# Redesigning a minibinder for a cyclin-dependent kinases regulatory subunit

The target was the cyclin-dependent kinases regulatory subunit of *Bicyclus anynana*.

Target sequence: MASDITHSYTYEDNEYKYMHVSVSLSLRRKIPKDRLMTETEWRFLGVMLPAGWEHYMIHRPEPHILLFRCKKNK

Starting minibinder: PEEIFRRMRERGYDIEPADERFLREYEDAAERALEAMKNEYRILAIGRLRLDGREYLALIVELPVEQGTQIIAIAVAPDAPEPLMLPLPGLLQ

Modelled complex:
């Protein structure tokens, strides 16, 4: 059974943790094309991330890939 | 690195090889971004990337993960306060 959502491994620099989620073609039409999603919206799609993560940038070359980051606490 | 750029262009990226003048102008920003990375990485290619009307030096890097590797582009510019972290899933598959 093919997954509708694929989570990446995380990676990080000094300020942020990053990750991405690839969505299936069937879910793609539920993603806003010209704005970032709220936490409620992307959790409803099935994205599973802890609190503090945000959909922070639209990846126009590959719109089915959702870009997330989380500010690191000191 | 020519195959990496070709595959990126197939996905819609506006990328080309970086010449020496471009590299010299951008190398300090690239060095800072790489020094800030917390993951081990291997540089696969270095290119000149255009996104949203801006030019970046793109460091195409391979990050080891539990089962294989993950490829990202770290895009930097001297006048940009932060690098862009651009995923490239399955680029070499």

All structures and binding outcomes here were computed, and none was tested experimentally.

## Trial 1: A36L/Q70S

The binder's Ala36 shared a backbone hydrogen bond with target Asn14, while its Gln70 hydrogen-bonded to the target's Tyr9 backbone and lay against Tyr11. Benchmarked against the starting design, the first parent, this variant ranked far lower for predicted binding. It could not be placed reliably on the target. Serine may have been too short, or leucine too bulky.

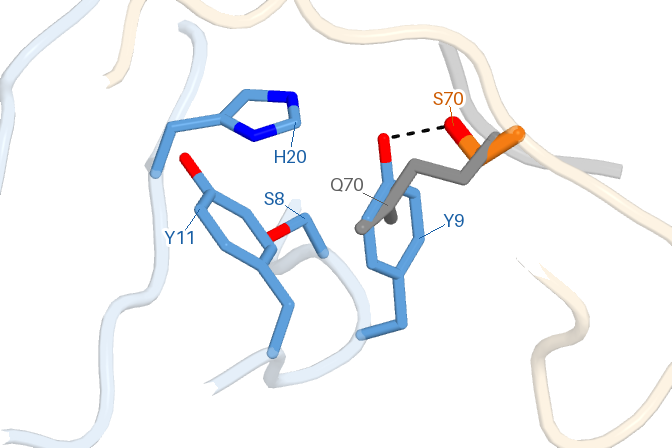
Q70S near target Tyr9 and Tyr11, with the old side chain gray, the new one orange and target residues blue. The close-ups each come from a single predicted structure, whose polar contacts are dashed; the text counts only contacts that most of the models share.

## Trial 2: V65M/P87L

Binder Val65 touched target Tyr9, and Pro87, in the binder's fourth strand, rested against target His20 and Leu67. The predicted outcome, relative to the parent, was a large loss. No dependable binding arrangement emerged, perhaps because one or both larger side chains lacked room.

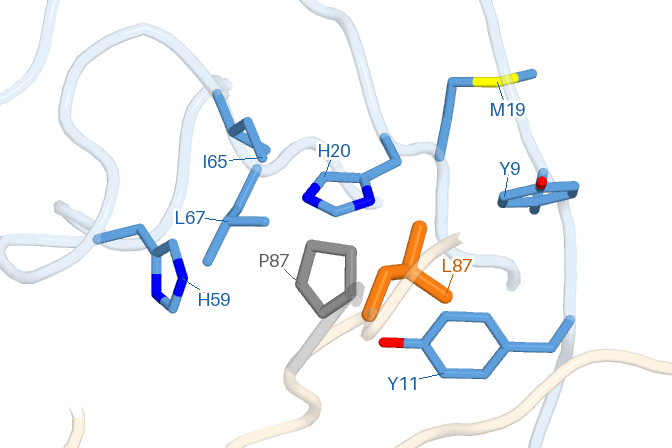
P87L with target His20, Ile65 and Leu67.

## Trial 3: A36G/E66R

Ala36, in the binder's second helix, met target Asn14 through its backbone, and binder Glu66 leaned on target Tyr9. Together, the mutations were a predicted improvement, and the variant became the parent. Both contacts persisted, leaving the gain without an obvious explanation.

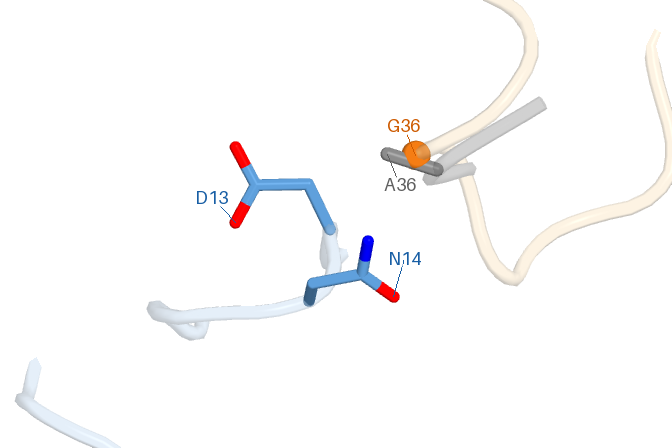
A36G beside target Asp13 and Asn14.

## Trial 4: Y13R/P87A

Binder Tyr13 hydrogen-bonded to the target's His59 and Glu62 and covered its Pro61, while binder Pro87 met target His20 and Leu67. The variant ranked far below the parent for modeled binding. Its position on the target was uncertain, plausibly because losing either ring removed a close-fitting surface.

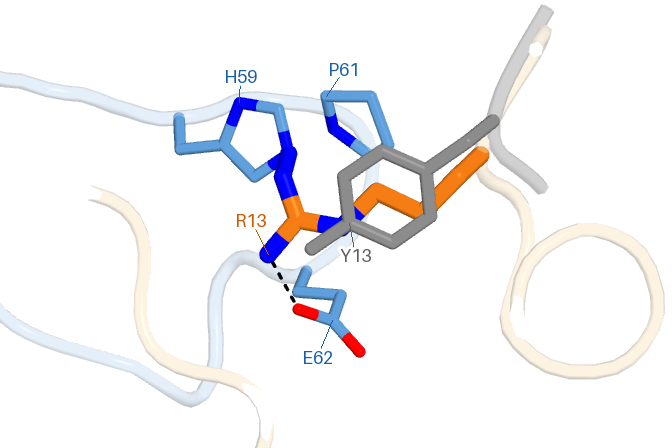
Y13R with target His59, Pro61 and Glu62.

## Trial 5: R66E/Q67R

In a binder loop, Arg66 lay against target Tyr9, which neighboring Gln67 only grazed. The computed outcome was a wash, so the parent stayed. The restored glutamate and new arginine made much the same contacts, suggesting that position 66 did not require a positive charge.

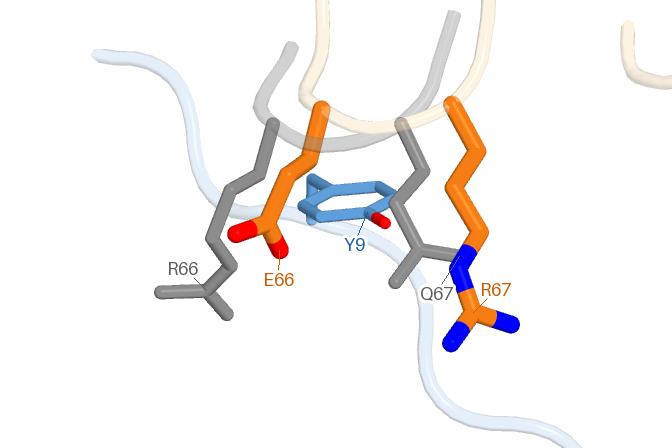
R66E/Q67R next to target Tyr9.

## Trial 6: Q67W/L84W

Binder Gln67 brushed target Tyr9, and binder Leu84 sat against target Met57. Introducing two tryptophans was a major setback for predicted binding. Each kept the old contact and added none. The rings may have been hard to accommodate, though the contacts alone did not explain the drop.

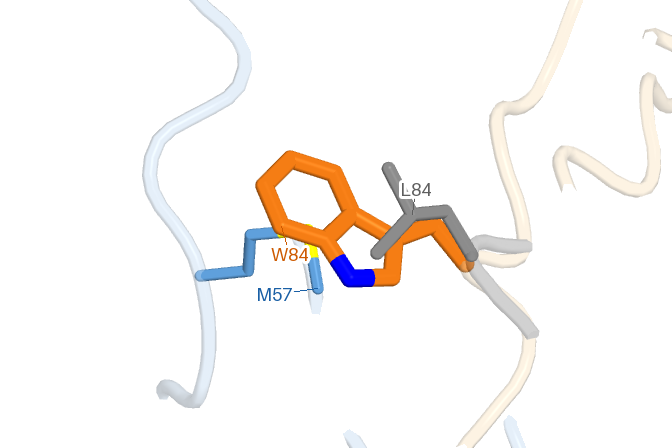
L84W beside target Met57.

## Trial 7: L84V/P87V

Along the binder's fourth strand, Leu84 touched target Met57, and Pro87 touched target His20 and Leu67. Against the parent, the double valine ranked far lower for predicted binding. No convincing complex emerged. Valine generally suits strands, so side-chain shape may have mattered more than strand preference.

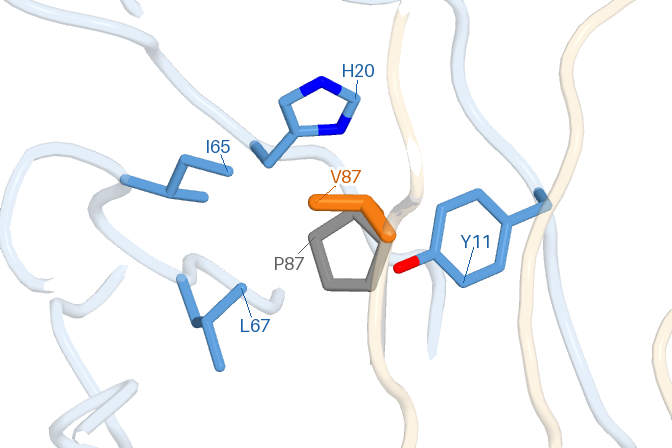
P87V near target His20, Ile65 and Leu67.

## Trial 8: I46V/L59V

Ile46 and Leu59, in the binder's first and second strands, had no consistent contact with the target. The modeled result was a gain, and both mutations were carried forward. Neither valine engaged the target, but binder Gln70 now also nestled against target Tyr9. Smaller side chains may have adjusted the binder's own packing and thereby its binding face.

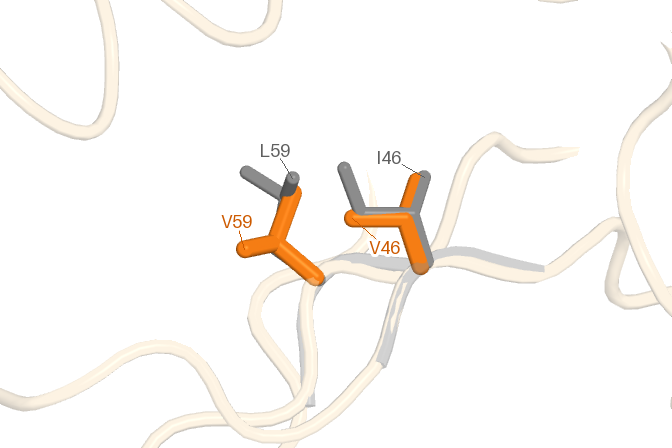
I46V/L59V, with no target residue close enough to show.

## Trial 9: E31R/P64D/Q67E

The binder's Glu31 and Pro64 made no lasting target contact, and its Gln67 skimmed target Tyr9. The trio improved predicted binding and gave the next parent. Binder Glu67 now pressed against target Tyr9 and hydrogen-bonded to it, while the other two positions stayed uninvolved. A carboxylate pairs well with a tyrosine hydroxyl, which could explain the gain, but Q67E was never tested alone.

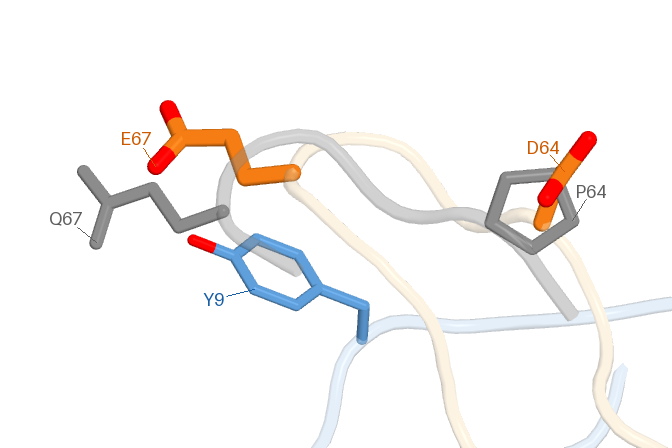
Q67E and P64D with target Tyr9.

## Trial 10: M85R/L86W

Binder Met85 lay against target Tyr11 and Tyr18, and binder Leu86 against target His59. Compared with the parent, the variant ranked far lower for computed binding. Yet the new Arg85 formed a salt bridge with target Asp13 and a hydrogen bond with target Tyr18, and the new Trp86 hydrogen-bonded to target His59. These apparently could not offset the packing lost between binder position 85 and target Tyr11, and between binder Pro87 and target Leu67.

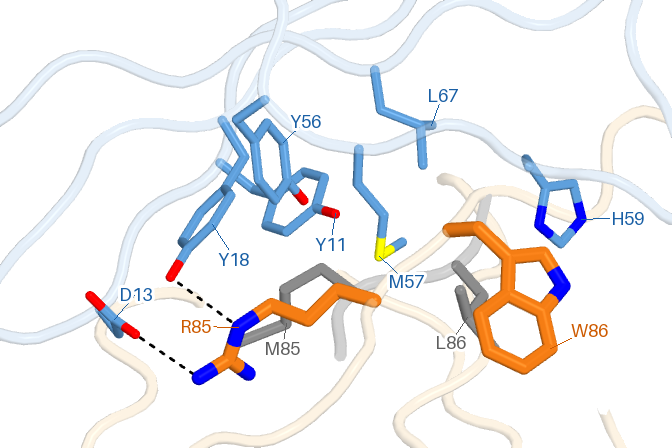
M85R/L86W among target Tyr11, Asp13, Tyr18, His59 and Leu67.

## Trial 11: R11W/E67M

Arg11, in the binder's first helix, formed a salt bridge with target Glu62, and binder Glu67 hydrogen-bonded to target Tyr9. Replacing both was a severe predicted setback. The tryptophan only grazed target Pro61 and Glu62, and the methionine touched target Tyr9 without the hydrogen bond. Either lost polar link could have been responsible.

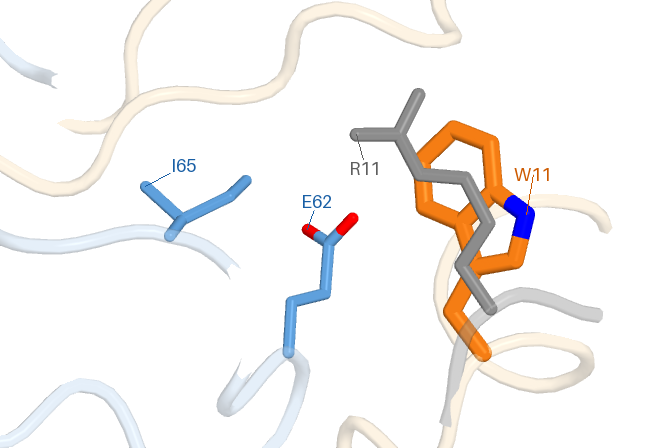
R11W near target Glu62 and Ile65.

## Trial 12: I72F/P87Q

Ile72, in the binder's third strand, contacted target Tyr11, while binder Pro87 rested on target His20 and Leu67. For modeled binding, this pair was a large step back from the parent. The binder found no reliable placement. Phenylalanine may have crowded the tyrosine, or polar glutamine may have fitted poorly beside the leucine.

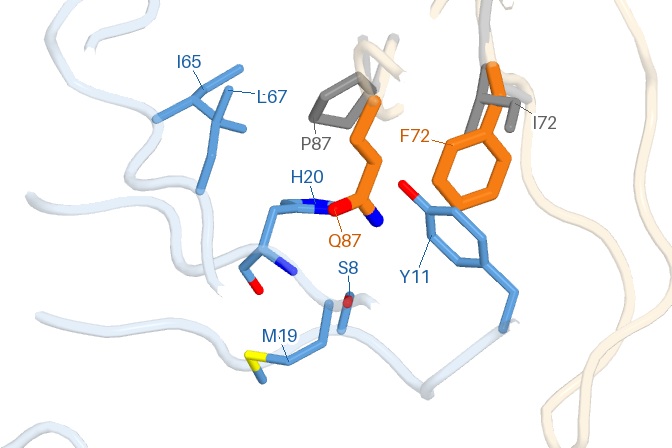
I72F/P87Q overlaid on the parent's pose, with target Tyr11, His20 and Leu67.

## Trial 13: Q70N/M85L

Binder Gln70 lay against target Tyr9 and hydrogen-bonded to its backbone, while binder Met85 touched target Tyr11 and Tyr18. The variant ranked below the parent for predicted binding. Leucine retained both tyrosine contacts, and asparagine kept the hydrogen bond but lost the packing, so its shorter reach may have contributed.

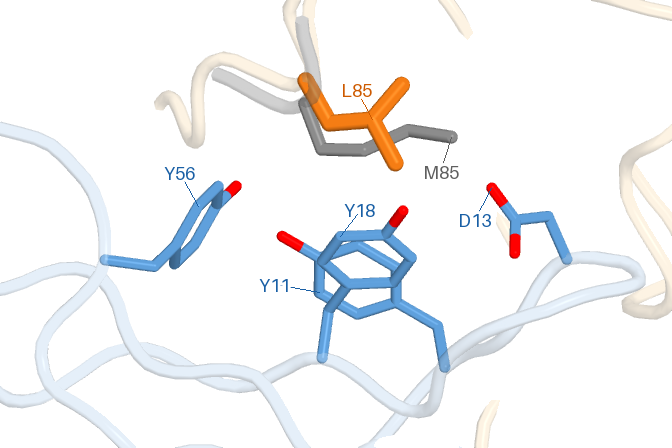
M85L with target Tyr11 and Tyr18.

## Trial 14: R11M/E67P/E82N

Binder Arg11 paired with target Glu62, and binder Glu67 hydrogen-bonded to target Tyr9. Binder Glu82 formed a salt bridge with target Arg69 but sat near the target's similarly charged Glu15. The predicted outcome was a heavy loss against the parent. Both salt bridges and the hydrogen bond vanished, as did the packing of binder Tyr13 and Arg66 against target Glu62 and Tyr9, respectively. Any relief from charge repulsion seemed too small to compensate.

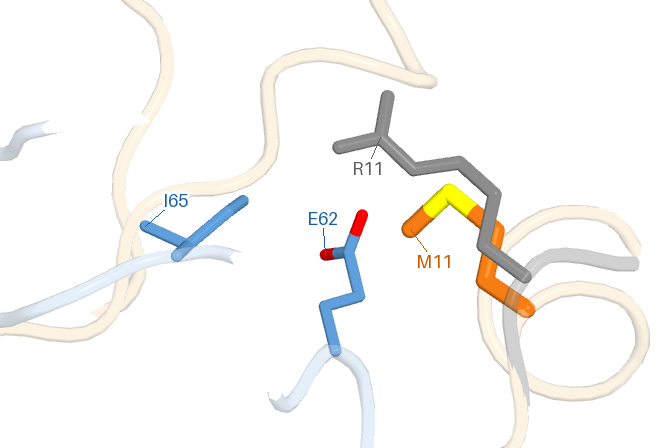
R11M near target Glu62 and Ile65.

## Trial 15: M37F/L84A/L88R

Binder Met37 lightly brushed target Tyr11, Glu12 and Asp13, binder Leu84 touched target Met57, and binder Leu88 just reached target Glu62. These mutations set computed binding back sharply. With no trustworthy complex to inspect, the cause stayed unclear, though alanine may have been too small to reach the target methionine.

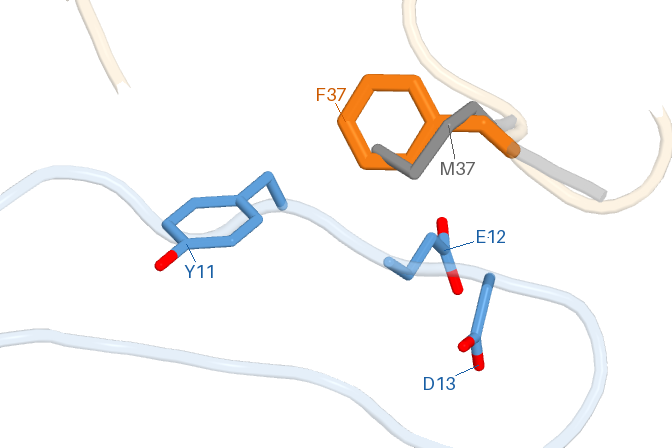
M37F beside target Tyr11, Glu12 and Asp13.

## Trial 16: I72Q/L86Y

The binder's Ile72 and Leu86 rested against target Tyr11 and His59, respectively. Benchmarked against the parent, the variant ranked far lower for predicted binding. Glutamine added a hydrogen bond to target Tyr11, and tyrosine added contacts with target Met57 and Leu67. Burying polar groups may have cost more than these contacts returned.

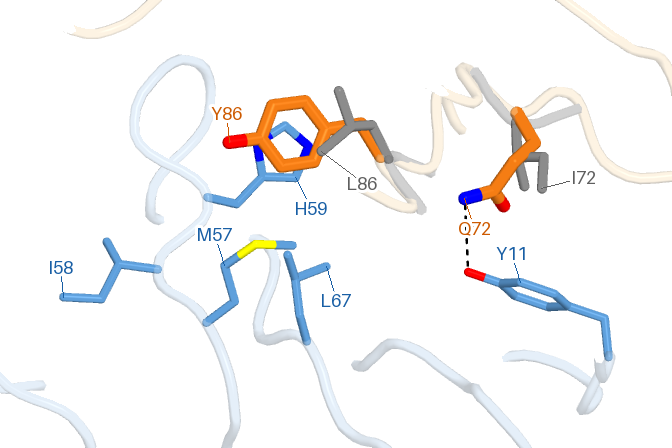
I72Q/L86Y with target Tyr11, Met57, His59 and Leu67.

## The final design and what this target wants

The best design came from trial 9 and ranked far above the start for predicted binding, with a confidently modeled interface. It carried E31R/A36G/I46V/L59V/P64D/E66R/Q67E.

Final sequence: PEEIFRRMRERGYDIEPADERFLREYEDAARRALEGMKNEYRILAVGRLRLDGREYLAVIVELDVREGTQIIAIAVAPDAPEPLMLPLPGLLQ

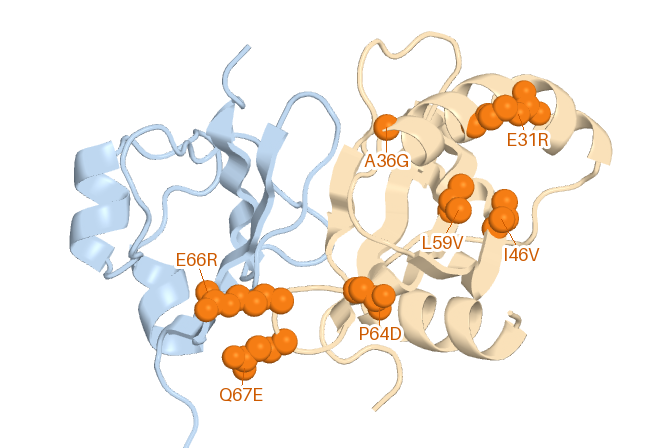
The final complex, with the target pale blue, the binder pale orange and side chains changed from the start as orange spheres.

Because mutations always came in groups, lessons about single positions remain inferences. The predictions favored moderately sized nonpolar binder residues: Ile72 and Met85 against target Tyr11, Leu84 against target Met57, Leu86 against target His59, and Pro87 against target His20 and Leu67. Every variant lacking that proline lost its reliable placement.

Around this patch, they favored binder Arg11 and Tyr13 engaging target Glu62, and binder Glu67 and Gln70 hydrogen-bonding to target Tyr9. Elsewhere in the binder, a small residue suited position 36, valines suited 46 and 59, and position 66 tolerated either charge.

The changes to avoid, by these predictions, were removing the polar anchors and putting bulky aromatic or polar side chains into the nonpolar patch, even when they added hydrogen bonds.